Client: How does a minibinder hold a site where oily side chains lie among acidic and basic ones? My target is a DUF4240 domain-containing protein from Actinomycetes.

Target: MENARWWHLVSGALTDVGEPRPDVVMDRLRQLSPAEIVEFARLFSDVLDMAYLEPLWTAAGLIEGGCGDDGFRDFRAGLILQGRAAFSAAVDDPDSLADLPLVRRMAEGSGRLGCAALLAAPRTAYRELTGDVEAFDAAMAPPVHPPSPPRGGPRALPRLTALFPD

Starting binder: MTVEELRRRFEEAYEAEDLFEMLRLIRENRELALELVRRLYDEVERRGLPEGDPLYRFYGRVSNPFRMVWPDEYAKEMARREARR

Co-folded model of the target and the binder:
Amino acid sequence: MENARWWHLVSGALTDVGEPRPDVVMDRLRQLSPAEIVEFARLFSDVLDMAYLEPLWTAAGLIEGGCGDDGFRDFRAGLILQGRAAFSAAVDDPDSLADLPLVRRMAEGSGRLGCAALLAAPRTAYRELTGDVEAFDAAMAPPVHPPSPPRGGPRALPRLTALFPD
Amino acid sequence: MTVEELRRRFEEAYEAEDLFEMLRLIRENRELALELVRRLYDEVERRGLPEGDPLYRFYGRVSNPFRMVWPDEYAKEMARREARR
Repeated sequence: MENARWWHLVSGALTDVGEPRPDVVMDRLRQLSPAEIVEFARLFSDVLDMAYLEPLWTAAGLIEGGCGDDGFRDFRAGLILQGRAAFSAAVDDPDSLADLPLVRRMAEGSGRLGCAALLAAPRTAYRELTGDVEAFDAAMAPPVHPPSPPRGGPRALPRLTALFPD
Repeated sequence: MTVEELRRRFEEAYEAEDLFEMLRLIRENRELALELVRRLYDEVERRGLPEGDPLYRFYGRVSNPFRMVWPDEYAKEMARREARR
């Protein structure tokens, strides 16, 4: 599955105020073959791992008011729904998240970025199509995060810190 | 393929926002990717570059997919750096 097609499957899956619409992705996955759903899910795992970075986790903690491993996984799934450009910018520089309208609304006390439902969508679509989640699970590698990068000193996220001072 | 050509193709993939091409380049060129990661790290450290510097950011862009594709080699490289402190 090509990069452009993968991102298209997750594109436009937001409300008019930029909050996650995982139902849009789920409907698209239901149109795929079982093999294509597995391929999507493997690439989804790769994209999630691309964002498994301490500076981005620090940013998620500021935005979410604290963020454990499960919360960070939900956050990264929600970040994918913000689009390829926003995802790439945040991986390169998490302080760029201060540019997202949804993040600015969250600084004002409303909105939600994290999207646990997206994490379940490929397995659910595969089960609905085939009745056989064991085949999906056997086709997927065990979830293993890459080694964490070394911890740096205090993370300089001045824009996000200004939005989320506590 | 040379380290210089790998670097150029990786930069092109990054500018195209092609994450899968970035991963493929690292997967297919393990030894050159390790060499590129080492060269970038050594330059960043030698110059004392801050995290906002373009070269530091580029080091991060290469080392991240290397960490994903070759986690054992990444872990060995991290241990080597710690031993040198």

Consultant: It has to cover the oily groups without stranding the charges. The complexes here are computer models, and every outcome is a prediction drawn from them.

Client: Binder Phe20 lies against target Glu2, Asn3, Trp6, Leu43 and Val47, while binder Arg67 hydrogen-bonds to the target backbone at Tyr52 and Pro147. Is the Phe20Tyr/Arg67Val mutant a weaker or stronger partner?

Consultant: Much weaker, the prediction suggests. The binder sits differently, with Tyr20 against target Tyr52 and Pro147, and Val67 at target Asn3. A hydroxyl may suit the oily patch poorly, but either edit could be responsible.

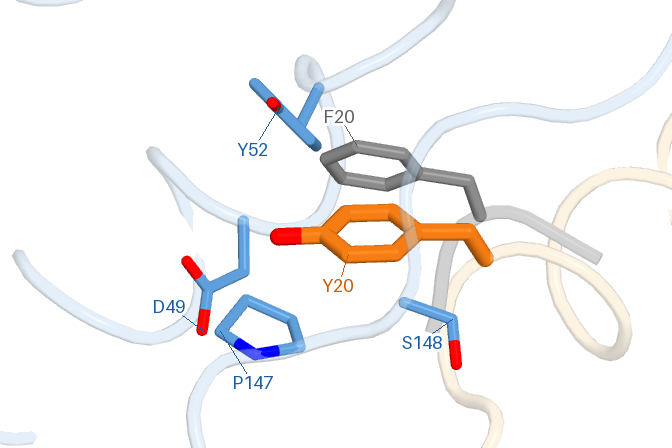
Phe20Tyr near target Asp49, Tyr52, Pro147 and Ser148, with the old binder overlaid on the new arrangement (old side chain gray, new orange, target blue). These views use one predicted model apiece and draw its polar contacts as dashes; the description keeps to bonds found in a majority of the models.

Client: In helix 2, Leu23 touches target Asp46 and Met50; in helix 4, Arg57 forms a salt bridge with target Asp93. Would Leu23Ala/Arg57Trp strengthen the grip?

Consultant: No, the predicted grip is far weaker, and no reliable placement emerges. Lost nonpolar cover or the bulky tryptophan might explain it.

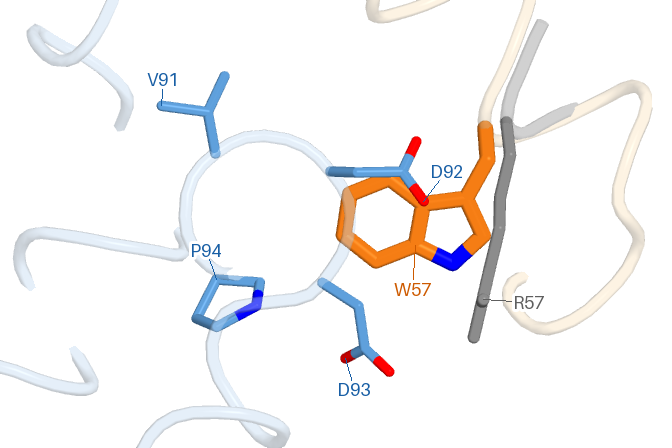
Arg57Trp overlaid on the earlier complex, beside target Val91, Asp92, Asp93 and Pro94.

Client: Does changing that same leucine alone, Leu23Asn, give better affinity than the baseline?

Consultant: No, much poorer predicted affinity. Asn23 only grazes target Asp46 and Met50, and new polar contacts elsewhere don't compensate. A polar amide is probably a poor cover for methionine.

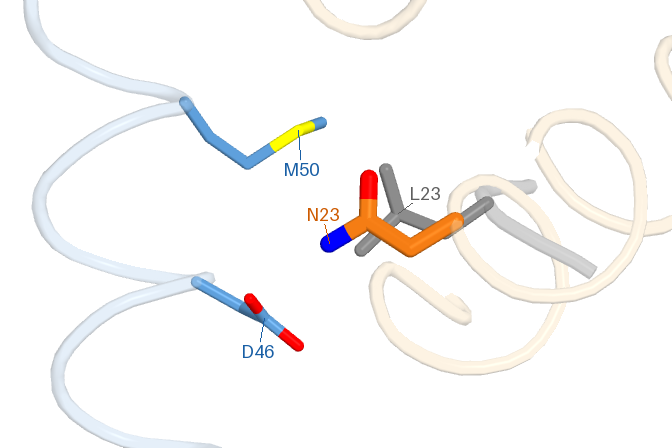
Leu23Asn beside target Asp46 and Met50.

Client: Leu40, in helix 3, has no lasting contact with the target. Would Leu40Ala be a step backward?

Consultant: No, a predicted step forward, and it becomes the baseline. Ala40 also stays off the target, but binder Tyr14 gains a hydrogen bond to target Asp92, while binder Arg57 loses target Asp93. The effect is presumably indirect, perhaps through the way the binder's helices settle.

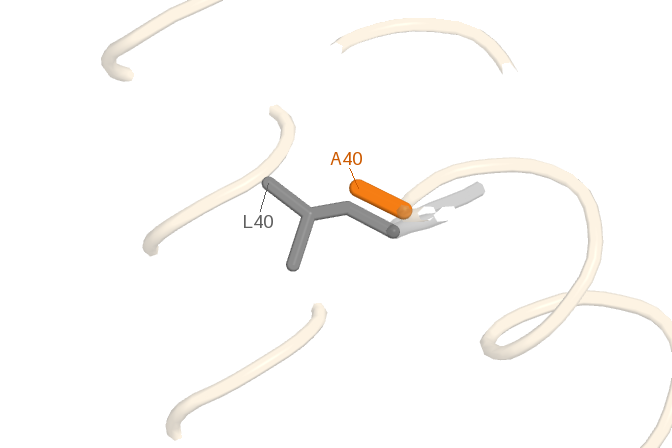
Leu40Ala, with no target residue near enough to draw.

Client: Loop residue Glu17 pairs with target Arg84, touches Ser88 and bonds through its backbone to Asn3. Is Glu17Gly a weaker or stronger partner?

Consultant: Apparently neither, as modelled, so the baseline stays. Gly17 keeps only the backbone bond. The salt bridge may be worth little, though binder Arg57 regaining target Asp93 could mask a cost.

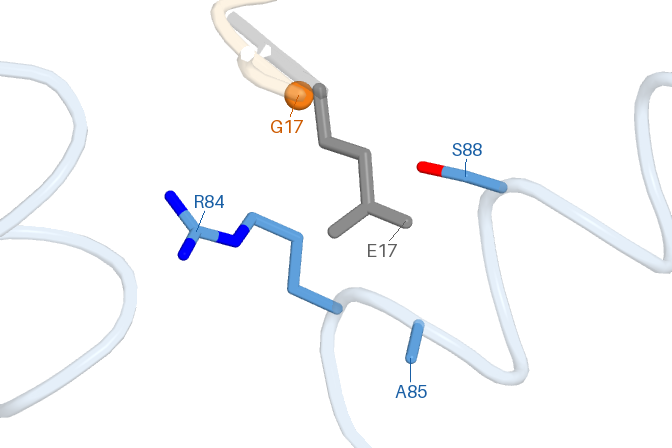
Glu17Gly near target Arg84, Ala85 and Ser88.

Client: Leu19, in helix 2, rests on target Met50 and Phe87; Pro65, in helix 4, also meets Met50. Would Leu19Ile/Pro65Thr strengthen the grip?

Consultant: Yes, it is predicted to, and both edits join the baseline. Ile19 keeps both partners, Thr65 just brushes Met50, and binder Tyr14 and Arg57 settle against target Asp92. Isoleucine may fit better, or removing proline may relax the helix; the two can't be separated.

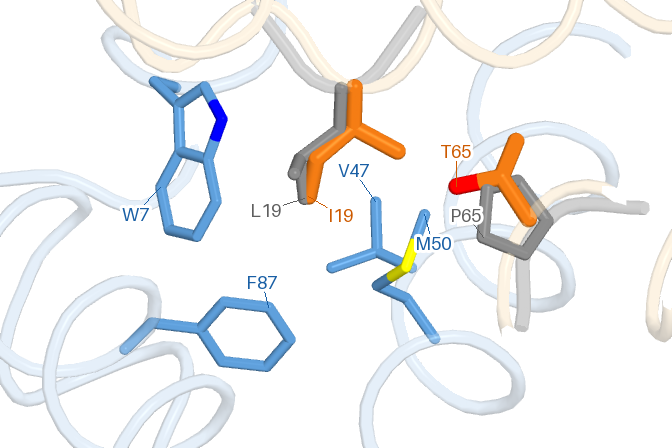
Leu19Ile/Pro65Thr with target Trp7, Val47, Met50 and Phe87.

Client: Glu31, in helix 3, makes no steady contact with the target. Does Glu31Asp give better affinity?

Consultant: No, about equal computed affinity, and it isn't kept. Asp31 holds the same charge away from the interface, which probably explains the indifference.

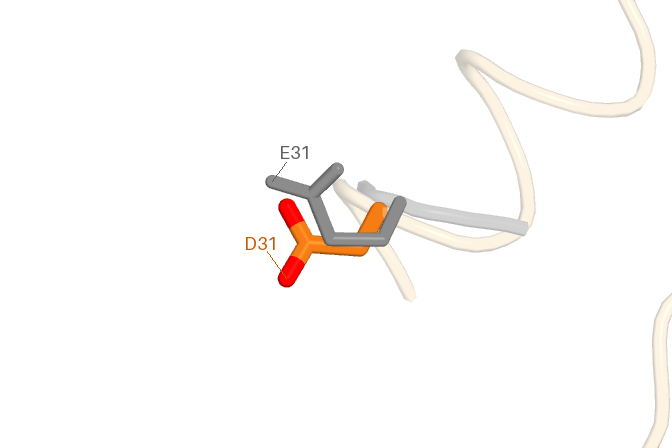
Glu31Asp, with no target residue close enough to show.

Client: Glu17 still pairs with target Arg84, Phe20 covers the target's Trp6, Leu43 and Val47, and Arg57 bridges to target Asp93. Would Glu17Ser/Phe20Met/Arg57Tyr be a step backward?

Consultant: Yes, predicted binding worsens. Ser17 and Tyr57 hydrogen-bond to target Ser88 and Asp93 respectively, but both salt bridges go, and Met20 misses Trp6 and Val47. I suspect the missing ring, without proof.

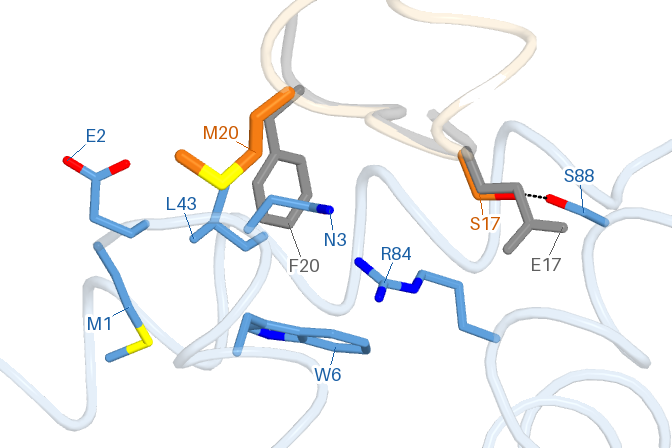
Phe20Met and Glu17Ser with target Met1, Glu2, Asn3, Trp6, Leu43, Arg84 and Ser88.

Client: Loop residue Asp18 touches target Asn3. In helix 4, Arg61 pairs with target Asp92 and bonds to the Ser88 backbone, while Met68 meets target Asp46, Asp49 and Met50. Is Asp18Val/Arg61Gly/Met68Phe weaker or stronger?

Consultant: Far weaker, it appears from the model. Val18 keeps Asn3, but Gly61 holds nothing and Phe68 loses Met50. Removing the arginine could cost both polar anchoring and helix stability, though the other edits may contribute.

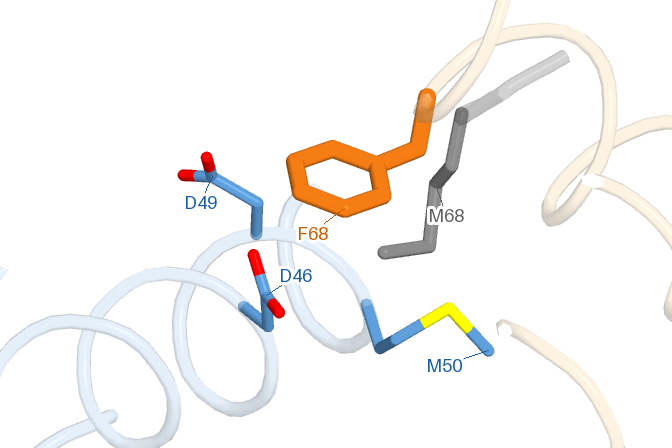
Met68Phe beside target Asp46, Asp49 and Met50.

Client: Loop residue Glu51 pairs with target Arg155, and Arg57 with target Asp93. Would reversing both charges, Glu51Lys/Arg57Asp, strengthen the grip?

Consultant: No, predicted binding stays roughly where it was, as does the baseline. Lys51 bonds to the backbone of target Pro154, and Asp57 takes over Arg155. This edge seems able to trade partners.

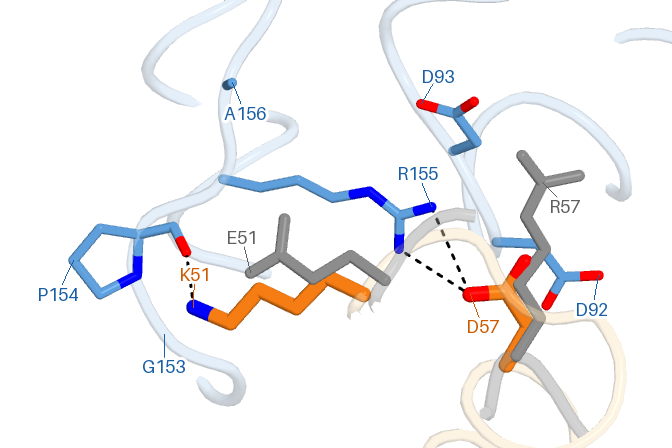
Glu51Lys/Arg57Asp with target Asp92, Asp93, Gly153, Pro154, Arg155 and Ala156.

Client: Tyr14, in helix 1, hydrogen-bonds to target Asp92, with Phe20 on its oily patch and Arg57 at target Asp93. Does Tyr14Gln/Phe20Leu/Arg57Lys give better affinity?

Consultant: No, far poorer affinity is expected. Lys57 preserves the salt bridge, but Gln14 scarcely reaches the target and Leu20 retains only Leu43. The two lost rings are the likelier cause.

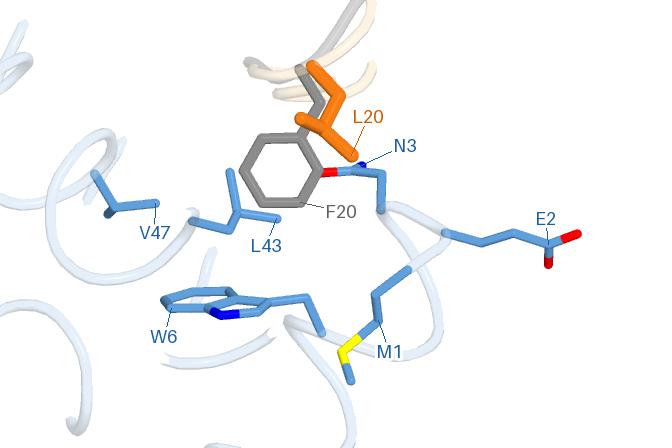
Phe20Leu with target Met1, Glu2, Asn3, Trp6, Leu43 and Val47.

Client: Glu17 and Arg61 pair with target Arg84 and Asp92, and Ile19 lies on target Met50 and Phe87. Would Glu17Tyr/Ile19Tyr/Arg61His be a step backward?

Consultant: Yes, a large one in the prediction. The binder shifts: Tyr19 keeps its partners and bonds to target Ser88, but Tyr17 gives up its salt bridge and His61 hardly reaches Asp92. Crowding and histidine's shorter reach are both plausible causes.

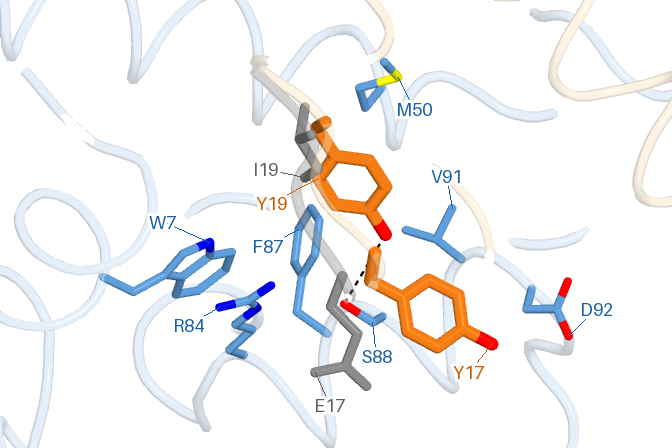
Ile19Tyr and Glu17Tyr with target Trp7, Met50, Arg84, Phe87, Ser88, Val91 and Asp92.

Client: Ala16, in helix 1, just skims target Arg84. Is Ala16Gly a weaker or stronger partner?

Consultant: Apparently neither, by prediction, so it isn't adopted. Gly16 skims Arg84 too; the methyl group seems to add little.

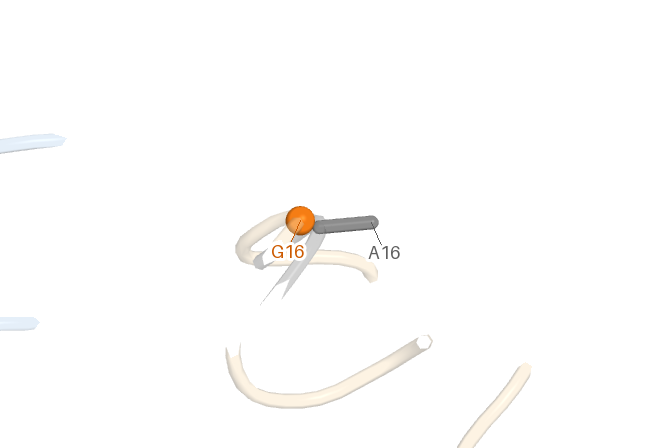
Ala16Gly, with no target residue within drawing range.

Client: Arg67 now touches target Pro150, while Glu17 holds target Arg84 and Phe20 covers its patch. Would Glu17Gly/Phe20Asp/Arg67Lys strengthen the grip?

Consultant: No, the computed grip weakens sharply, with no trustworthy arrangement. Glu17Gly alone was tolerated earlier, so I suspect Asp20, a charge facing oily side chains, though Lys67 can't be cleared.

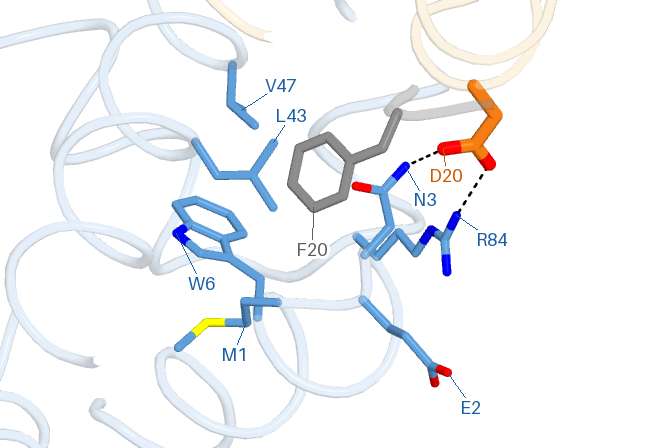
Phe20Asp with target Met1, Glu2, Asn3, Trp6, Leu43, Val47 and Arg84.

Client: Does Phe20Ile/Arg61Met, replacing the ring by target Trp6 and Val47 and the charge by target Asp92, give better affinity?

Consultant: No, much poorer modelled affinity. Ile20 keeps target Asn3, Trp6 and Leu43 but misses Val47, and Met61 touches only target Val91. Being nonpolar apparently isn't enough: one position may need breadth, the other polar bonds.

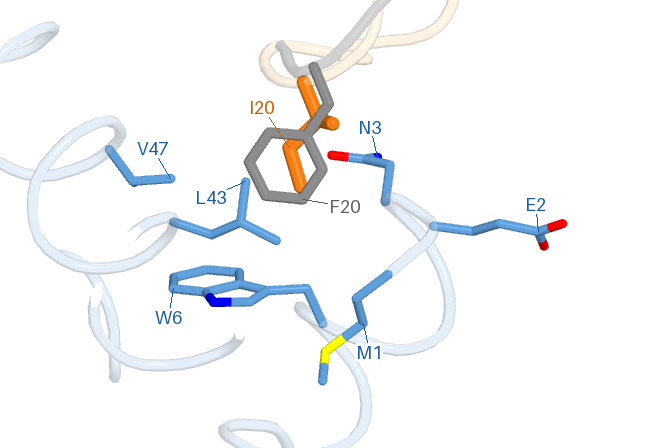
Phe20Ile with target Met1, Glu2, Asn3, Trp6, Leu43 and Val47.

Client: Ile19 spans target Met50 and Phe87. Would Ile19Ala be a step backward?

Consultant: Yes, binding is predicted to worsen. Ala19 keeps Met50 but loses Phe87. As this is the only edit, it suggests that reaching that ring matters.

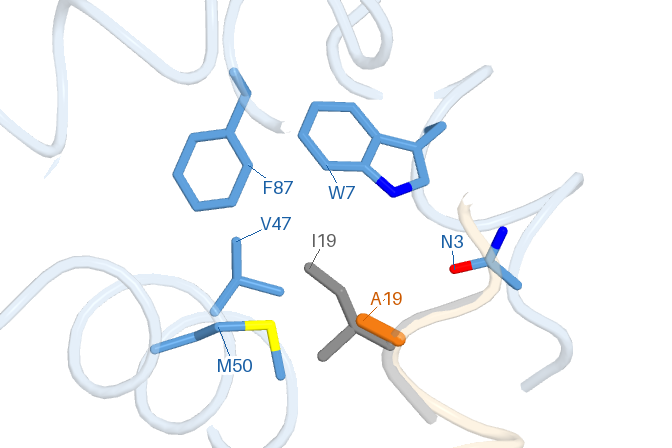
Ile19Ala with target Asn3, Trp7, Val47, Met50 and Phe87.

Client: Is Ile19Val/Arg61Glu, at those same sites facing target Phe87 and Asp92, a weaker or stronger partner?

Consultant: Much weaker, the prediction indicates, and the binder finds no convincing placement. Valine trims less than alanine did, so repulsion between Glu61 and target Asp92 seems the likelier culprit.

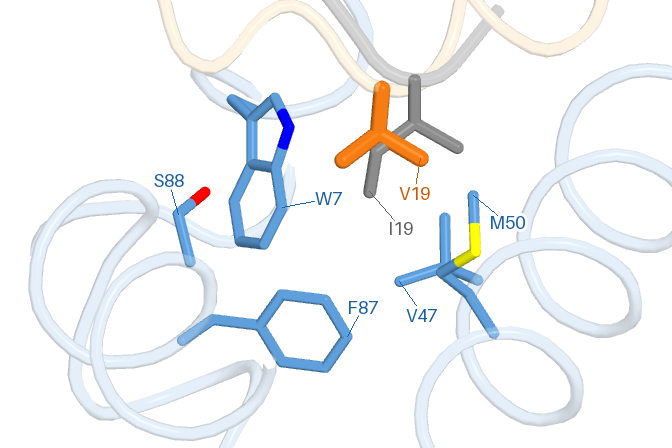
Ile19Val with target Trp7, Val47, Met50, Phe87 and Ser88.

Client: Along helix 4, Arg57 pairs with target Asp93, Met68 meets target Asp46, Asp49 and Met50, and Val69 has no regular contact. Would Arg57Lys/Met68Val/Val69Ala strengthen the grip?

Consultant: Yes, predicted binding strengthens, and all three edits are kept. Lys57 touches only Asp92, Val68 keeps Asp49 and Met50, and Ala69 stays clear. Binder Arg27 gains a salt bridge to target Asp46, and binder Arg67 bonds to the target backbone at Asp49 and Tyr52. Smaller side chains may let the helix seat better, but no single edit earns the credit.

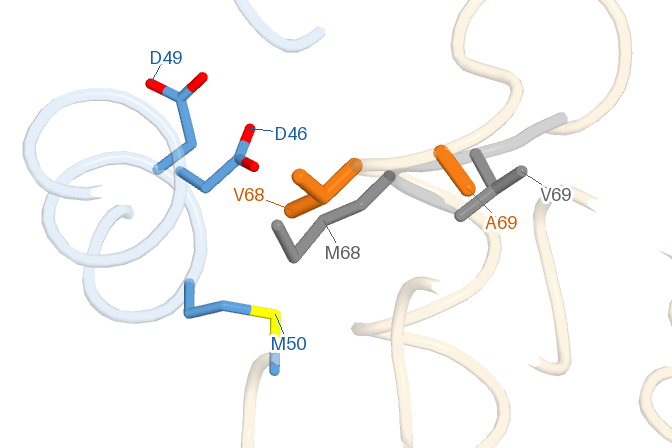
Met68Val and Val69Ala with target Asp46, Asp49 and Met50.

Client: Which design comes out best overall?

Consultant: That last mutant, which carries Leu19Ile/Leu40Ala/Arg57Lys/Pro65Thr/Met68Val/Val69Ala. It is predicted to bind far better than the start, with a confidently modelled interface.

Final binder: MTVEELRRRFEEAYEAEDIFEMLRLIRENRELALELVRRAYDEVERRGLPEGDPLYKFYGRVSNTFRVAWPDEYAKEMARREARR

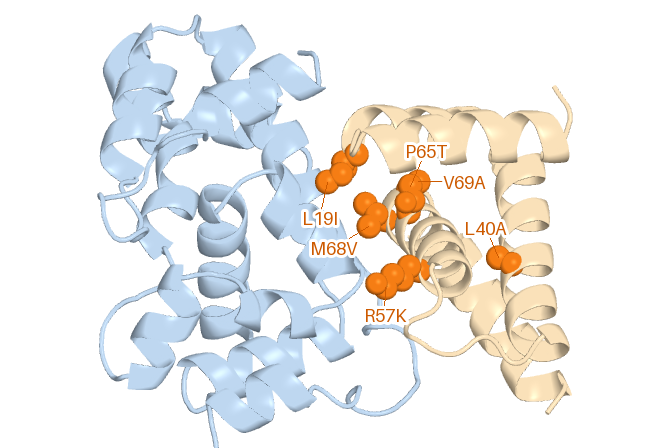
The whole final complex, with the target pale blue, the binder pale orange and side chains that differ from the start as orange spheres.

Client: So what does this target want from a binder?

Consultant: The predictions favor a nonpolar core on binder helix 2: Phe20 over target Trp6, Leu43 and Val47, Ile19 reaching target Phe87, and Leu23 near target Asp46 and Met50. Single edits support positions 19 and 23. Every mutant replacing Phe20 fares worse, though always with other edits present.

Around that core, they favor long, positive Arg61 at target Asp92 and the Ser88 backbone, again judging from combined edits. In the best model, binder Tyr14 also bonds to Asp92, Arg27 pairs with target Asp46, and Arg67 holds the target backbone beside a compact Val68. Alanine at 40 helps from outside the interface, while binder positions 16, 17, 31, 51 and 57 tolerate at least some change.

The predictions argue against shrinking position 19 to alanine, putting a polar side chain at 23, giving up the phenylalanine at 20, and removing or reversing the charge at 61.